Researcher: The target is a DUF1871 family protein from Caulobacter, possibly a single domain of it, and the binder is a nanobody.

Target sequence: MNVDRKAALRRIDEIRRVLLADWDPLSVGSNPKLSDEYDFCLGKVLKAIDTGEAGRVVDLLVEMEDYLGVGPTNRESLAPVARRLLELPRT

Starting nanobody: DVQLVESGGGLVQPGGSLRLSCAYSGSIRSARLLDWYRQAPGKERELVAGIMVIGGMIADSTNYADSVKGRFTISRDSAKNTVYLQMNSLKPEDTAVYYCNAYVTRGGKEEDYWGQGTQVTVSS

A model of the two together, with the target as the first chain:
């Protein structure tokens, strides 16, 4: 299977947008100069999405909120974010 | 927003080497492909070498046209906002105008930026 480099980058950009628009624990999503603020966790988010399990995605987001020093975390508020990440096309 | 300036082209004998540079300005941190293309007269522009920048502590990946593998190396220096193409063991068929390209994706928008090109001529 040939992977179009631009298609792979579009998927990453969609993930980035969900993190900025729907998660955004630092409230930076309205500043286009900070569009990469959540890139530090992209690798882990991709891995969690690949499991297909919403619980794994929520667990990761909780861990990332703890890392960022934001809390206490309400897991129920993260379920819609996890669902949106899992609904993104894989290619 | 993003400007690309190529340099380092010129005339070189077969077997020689050149290093091309692509200096970029503006907000390049959102660039996701940093590529070198070339176009010989009468031929289509072709990808020579590229860097894909994912971000997020994910290592950059590189790719090369089959015709240049083992002879050309693409690299970048983020501190200098520069992408390099080291061309070794040059052949007459490498003669072309070489173009730097940056592909940016942000918020669903996709933009390509191109330099003006630098001529590489490999001839005895």

Where does it sit?

Modeller: On a helical surface, where a leucine, an isoleucine and a phenylalanine lie among charged residues. All structures and binding effects here are computed, and none is measured. Numbering runs sequentially along each chain, without an antibody scheme.

The binder's Leu33, Met52 and Tyr103 gather around target Leu9. Its Asp35, Glu110 and Asp112 form salt bridges with target Arg5, Arg10 and Lys6, respectively.

Researcher: Take Thr105Val in the binder's CDR3. The threonine rests against target Asp13.

Modeller: Predicted binding is improved, and this becomes the parent sequence, the design to beat. Valine touches target Leu9 and Arg10 as well as Asp13, though binder Asn63 loses its hydrogen bond to Arg5. Trading a hydroxyl for a methyl probably suits the nonpolar carbons there.

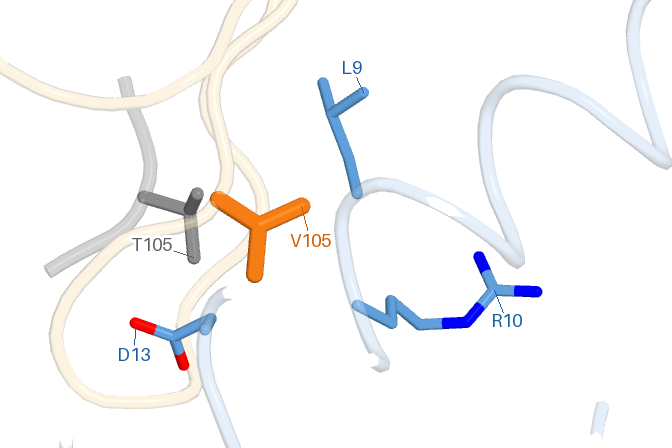
Thr105Val beside target Leu9, Arg10 and Asp13, with the old side chain gray, the new one orange and target residues blue. Only one of the repeated predictions is pictured each time, with dashes for its possible hydrogen bonds; some don't hold up in repeat predictions, and the text doesn't count them.

Researcher: What about Ser30Tyr/Arg106Tyr? In CDR1, Ser30 hydrogen-bonds to target Arg16; in CDR3, Arg106 grazes Asp13.

Modeller: Predicted binding is unchanged, so the parent stays. Both tyrosines reach target Ser35, Tyr30 through a hydrogen bond, and Tyr30 also leans on Asp36. These contacts may merely offset lost hydrogen bonds, including the one to Arg16.

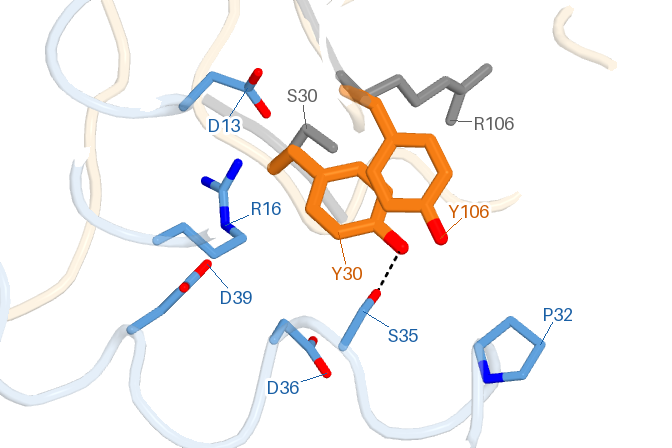
Ser30Tyr/Arg106Tyr with target Asp13, Arg16, Ser35 and Asp36.

Researcher: And Gly55Pro/Met57Leu in CDR2? The glycine only brushes target Asp39, and the methionine Phe40.

Modeller: This variant is expected to be a stronger binder, and both substitutions carry forward. Pro55 makes a backbone-to-backbone hydrogen bond with target Gly43, while Leu57 lies against Gly43 and Lys47. Proline may steady the loop while leucine covers the helix surface, but their contributions cannot be separated.

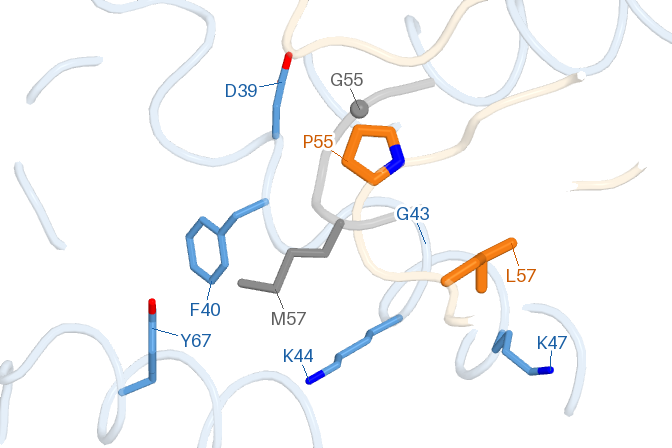
Gly55Pro/Met57Leu with target Asp39, Phe40, Gly43 and Lys47.

Researcher: In CDR3, Tyr103 sits against target Lys6 and Leu9. What does Tyr103Phe do?

Modeller: It ranks about level with the parent sequence and is not kept. Phenylalanine touches the same residues, suggesting the hydroxyl contributes little.

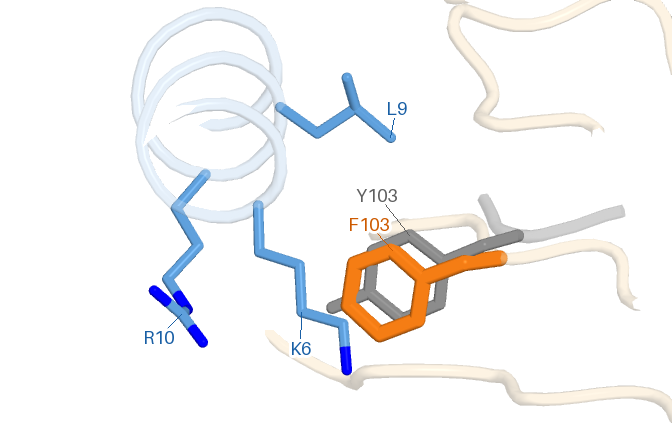
Tyr103Phe with target Lys6, Leu9 and Arg10.

Researcher: Leu33Pro changes a CDR1 residue that contacts target Arg5 and Leu9.

Modeller: Predicted binding is sharply reduced. Proline retains Leu9 but loses Arg5, and binder Met52 and Asn63 stop packing against that arginine too, despite new contacts elsewhere. Proline's short reach and constrained backbone may disturb this whole area.

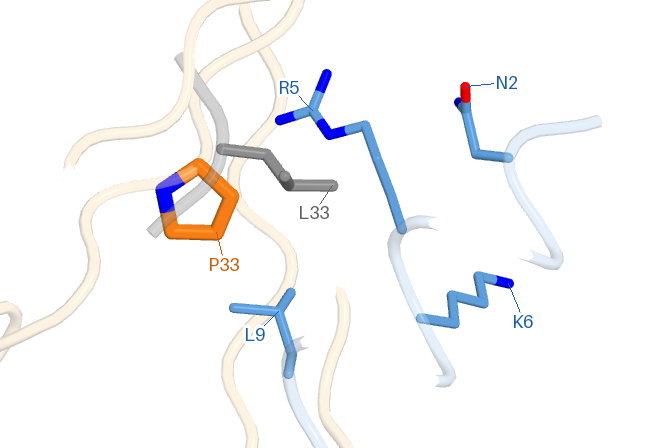
Leu33Pro with target Arg5, Lys6 and Leu9.

Researcher: How does Pro55His/Gly56Leu fare? Pro55 has its backbone bond to target Gly43, and Gly56 skims Phe40, Gly43 and Lys44.

Modeller: It is a poorer predicted binder. Histidine meets target Asp39 and Phe40 but lacks the backbone bond, and Leu56 finds no lasting partner. Binder Leu57 also leaves Gly43 and Lys47. The loop seems to sit differently, and either substitution could be responsible.

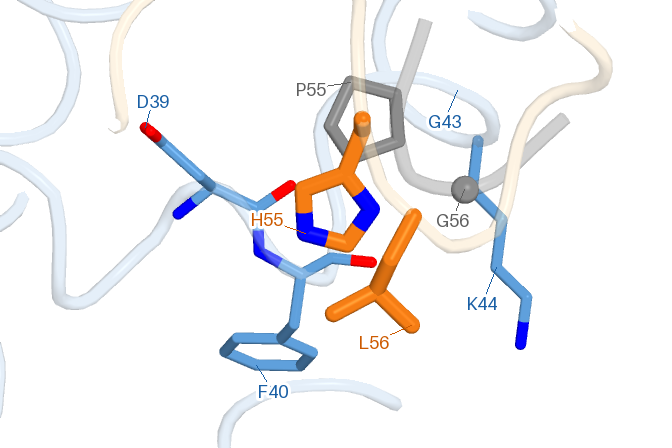
Pro55His/Gly56Leu with target Asp39, Phe40, Gly43 and Lys44.

Researcher: Met52 in CDR2 spans target Arg5, Ala8 and Leu9. What happens with Met52Leu?

Modeller: The computed effect is neutral, so methionine stays. Leucine reaches only Leu9, which suggests that this hydrophobic contact is enough here.

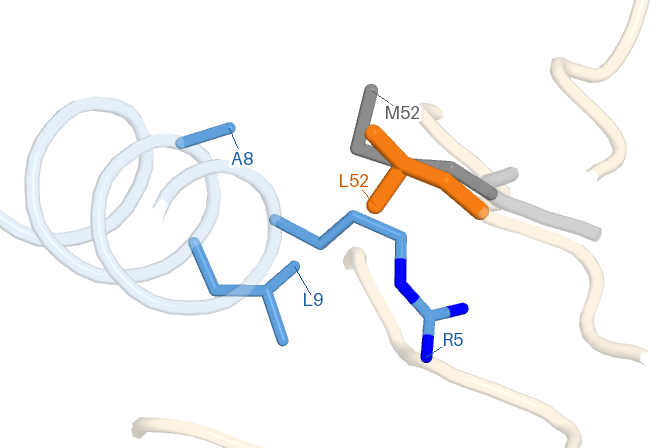
Met52Leu with target Arg5, Ala8 and Leu9.

Researcher: Suppose it is paired, as Leu34Val/Met52Leu. Leu34 in CDR1 has no regular contact with the target.

Modeller: Predicted binding is essentially unchanged, and neither is adopted. Val34 also stays clear of the target, and Leu52 again touches only Leu9. Binder Leu33 slips off Leu9 at no apparent cost.

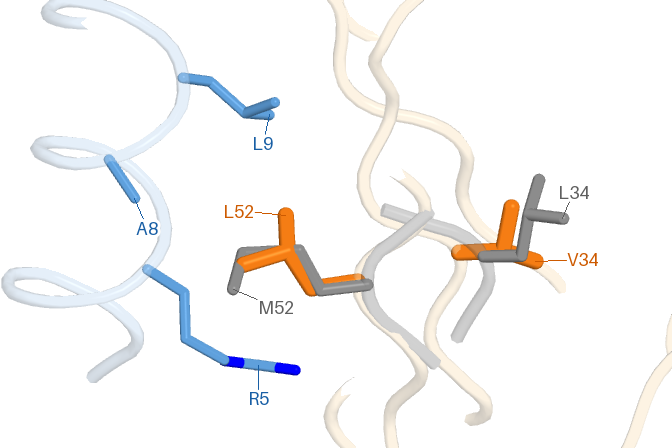
Leu34Val/Met52Leu with target Arg5, Ala8 and Leu9.

Researcher: Consider Gly50Thr/Pro55Thr in CDR2. Gly50 makes glancing contact with target Arg5, and Pro55 bonds to the Gly43 backbone.

Modeller: That variant is expected to be a much weaker binder. Yet Thr50 hydrogen-bonds to Arg5, and Thr55 keeps the backbone bond while touching Asp39 and Phe40. Binder Met52 and Asn63 lose their packing on Arg5. Crowding of that arginine or a looser loop could be the cause; the pair leaves it open.

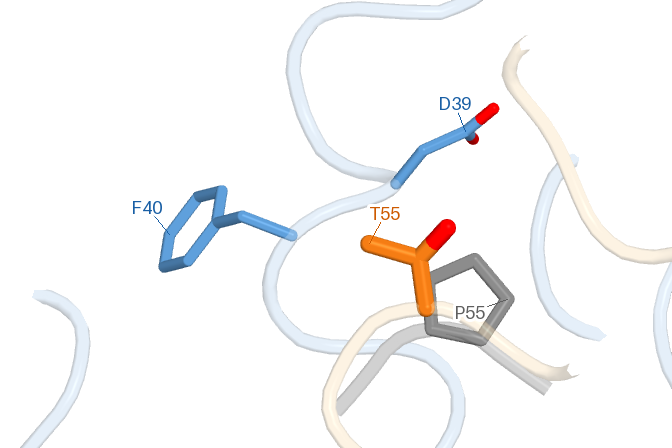
The Pro55Thr substitution with target Asp39 and Phe40.

Researcher: What of Gly56Asn alone, where the glycine lightly touches target Phe40, Gly43 and Lys44?

Modeller: It is computed to be unfavorable, although asparagine lies on Phe40 and hydrogen-bonds to its backbone. Those contacts do not explain the decline. Since the Leu56 variant also ranks worse, the loop may need glycine's small size or backbone freedom.

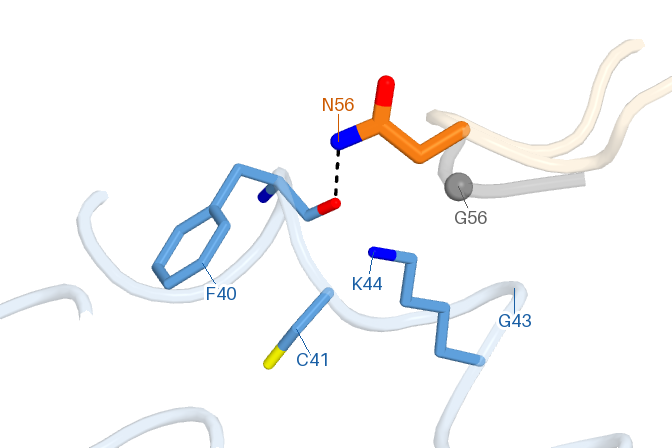
Gly56Asn with target Phe40, Gly43 and Lys44.

Researcher: And Arg106Tyr by itself? The arginine just reaches target Asp13 and Arg16.

Modeller: It ranks about the same, leaving the parent in place. Tyrosine rests on Arg16 and hydrogen-bonds to Ser35, but such peripheral contacts seem to add little.

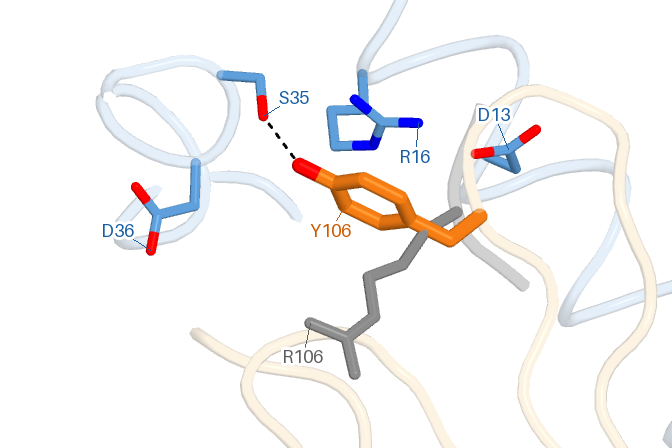
Arg106Tyr with target Asp13, Arg16 and Ser35.

Researcher: Val105 contacts target Leu9, Arg10 and Asp13, and has a backbone hydrogen bond with Arg16. How does Val105Lys compare?

Modeller: Predicted binding holds steady, and valine stays. Lysine touches only Arg10, and binder Glu110 loses its salt bridge to that residue. The contacts do not explain this tolerance, but valine's particular packing appears not to be essential.

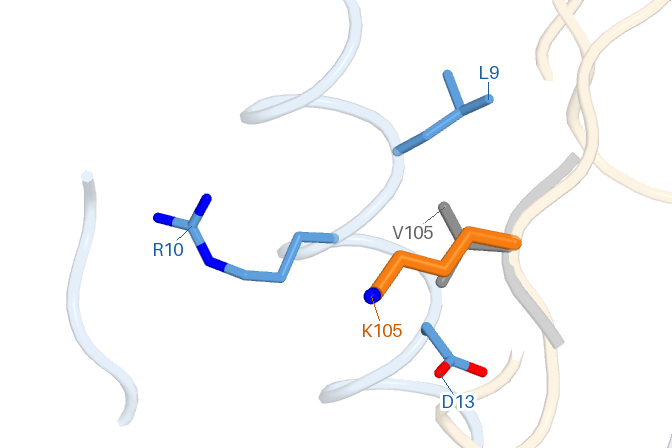
Val105Lys with target Leu9, Arg10 and Asp13.

Researcher: What about Tyr103Trp/Gly108Leu in CDR3? Tyr103 lies on target Lys6 and Leu9, and the Gly108 backbone hydrogen-bonds to Asp13.

Modeller: It is neither a better nor a poorer predicted binder, and is set aside. Tryptophan adds target Arg10, while leucine keeps the backbone bond and adds Arg17. Binder Arg106 comes close to target Arg16, so repulsion might cancel any gain.

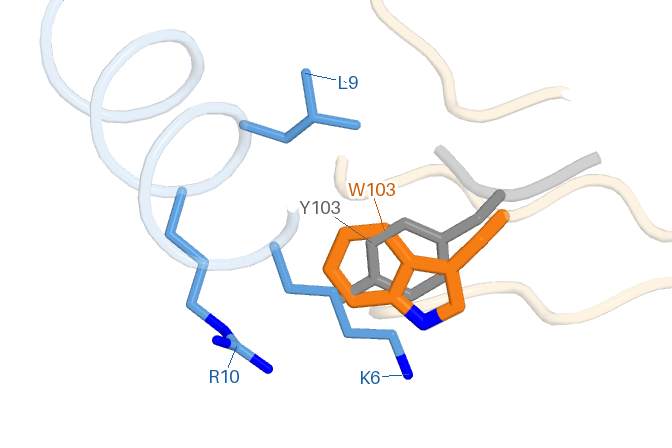
The Tyr103Trp substitution with target Lys6, Leu9 and Arg10.

Researcher: Take Met52Trp, replacing the methionine that lies across target Arg5, Ala8 and Leu9.

Modeller: Predicted binding is greatly reduced. Tryptophan touches only Ala8. Leucine is tolerated here and keeps Leu9, so the rigid indole is probably too bulky to fit against that residue.

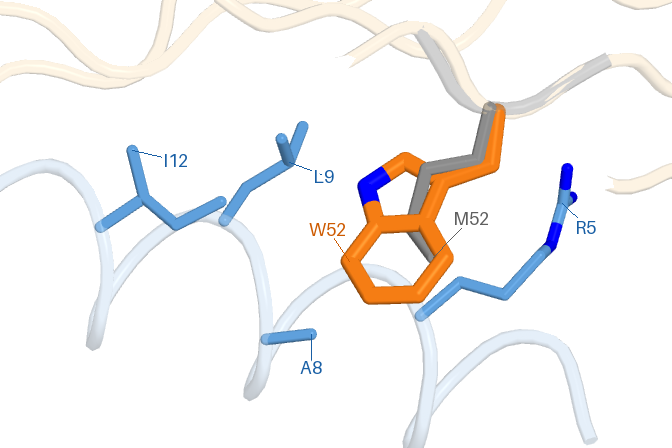
Met52Trp with target Arg5, Ala8, Leu9 and Ile12.

Researcher: Does Val105Ile alter things, given valine's packing against target Leu9, Arg10 and Asp13?

Modeller: The ranking hardly moves, so the parent stands. Isoleucine reproduces that packing and the backbone bond with Arg16; its extra carbon finds no new partner.

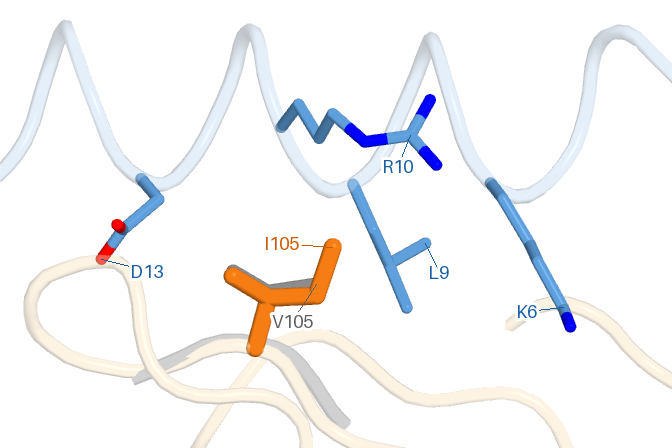
Val105Ile with target Leu9, Arg10 and Asp13.

Researcher: Ile58 in CDR2 starts out against target Gly43, but has no stable contact in the current parent sequence. What does Ile58Pro do?

Modeller: It is computed to be favorable and joins the parent sequence. Proline has no stable target contact either, though binder Ser30 gains a hydrogen bond to Asp39. The benefit is probably indirect, perhaps from restricting the loop to a suitable shape.

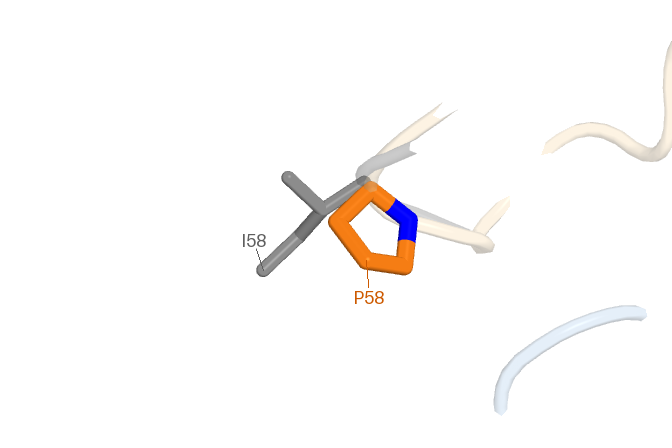
Ile58Pro, with no target residue near enough to be drawn.

Researcher: And Ser30Val/Leu57Val? Ser30 has that bond to target Asp39, and Leu57 covers Gly43 and Lys47.

Modeller: This is a far poorer predicted binder. Val30 only grazes Arg16 and Asp39, and Val57 scarcely reaches Gly43. Backbone bonds from binder Gly56 to Phe40 and Val105 to Arg16 also disappear. Valine lacks both serine's hydroxyl and leucine's reach, and either could matter.

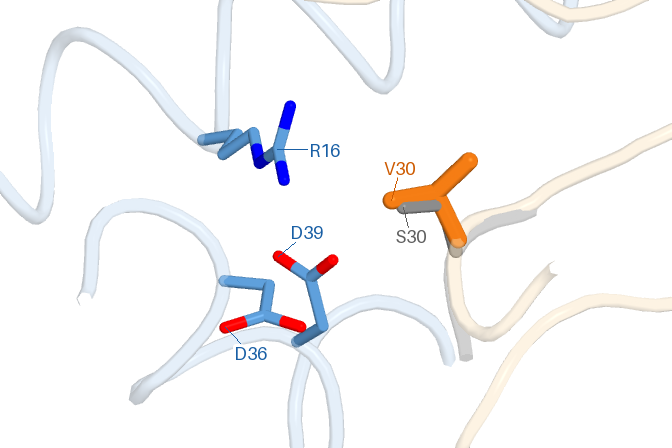
The Ser30Val substitution with target Arg16, Asp36 and Asp39.

Researcher: Consider Tyr103Phe/Gly107His in CDR3. Tyr103 meets target Lys6 and Leu9, and the Gly107 backbone bonds to Asp13.

Modeller: Predicted binding is unchanged, and neither carries forward. Both positions keep those contacts, as a backbone bond need not depend on the side chain. Binder Ser30 loses its bond to Asp39, so that bond alone seems dispensable.

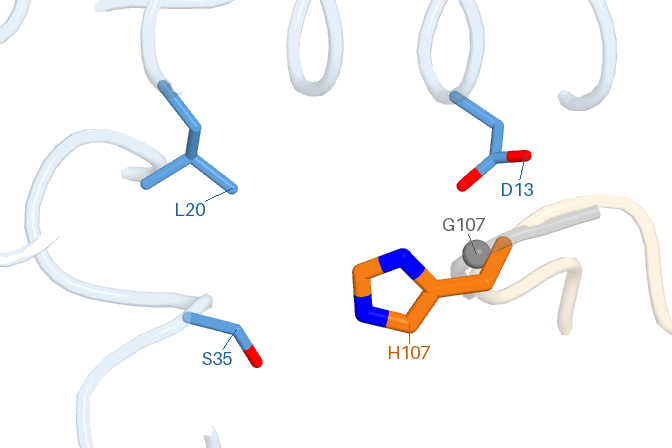
The Gly107His substitution with target Asp13, Leu20 and Ser35.

Researcher: How about Gly50Asn/Tyr103Trp? Gly50 brushes target Arg5, while Tyr103 rests on Lys6 and Leu9.

Modeller: It ranks alongside the parent sequence without replacing it. Asn50 hydrogen-bonds to target Asn2, and tryptophan again adds Arg10. Meanwhile binder Ala31 and Leu33 come off Leu9, and Ala31 off Ile12, so gains and losses may balance.

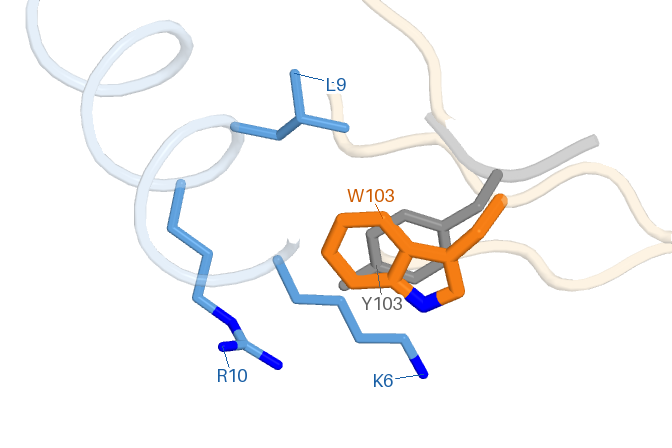
The Tyr103Trp substitution with target Lys6, Leu9 and Arg10.

Researcher: Which design comes out best overall?

Modeller: The one carrying Gly55Pro/Met57Leu/Ile58Pro/Thr105Val. It is expected to be a much stronger binder than the starting nanobody, and its interface is predicted with confidence.

Final sequence: DVQLVESGGGLVQPGGSLRLSCAYSGSIRSARLLDWYRQAPGKERELVAGIMVIPGLPADSTNYADSVKGRFTISRDSAKNTVYLQMNSLKPEDTAVYYCNAYVVRGGKEEDYWGQGTQVTVSS

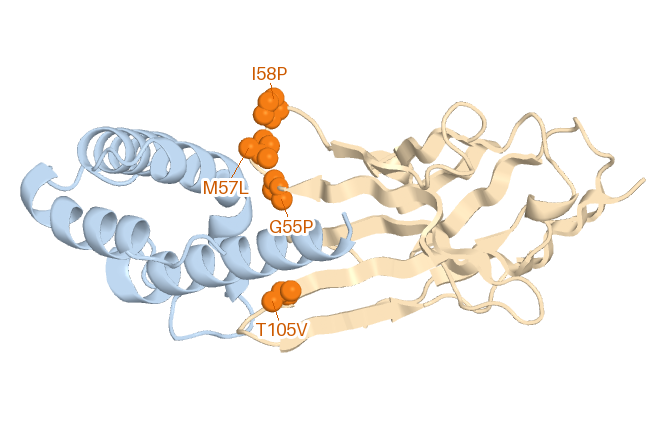
The final complex, with the target pale blue, the binder pale orange and side chains that differ from the start as orange spheres.

Researcher: So what does this target want from a binder?

Modeller: The predictions favor a nonpolar cluster around target Leu9 and Ile12, supplied by binder Ala31, Leu33, Met52, Ile54, Tyr103 and Val105. Position 52 takes methionine or leucine, and 103 accepts any of the aromatics tried. At 105, valine beats threonine, with isoleucine and even lysine ranking similarly.

Against the helix bearing target Phe40, Gly43 and Lys47, they favor Pro55, Gly56, Leu57 and Pro58, a loop that probably depends on its shape. Polar contacts complete the modelled interface: binder Arg29, Asp35 and Glu110 pair with target Asp36, Arg5 and Arg10, and the backbone at 107 and 108 bonds to Asp13.

They disfavor proline at 33, tryptophan at 52 and replacing Gly56, as well as the pairs that remove Pro55 or put valine at both 30 and 57. Extra contacts from larger CDR3 side chains bring no predicted gain.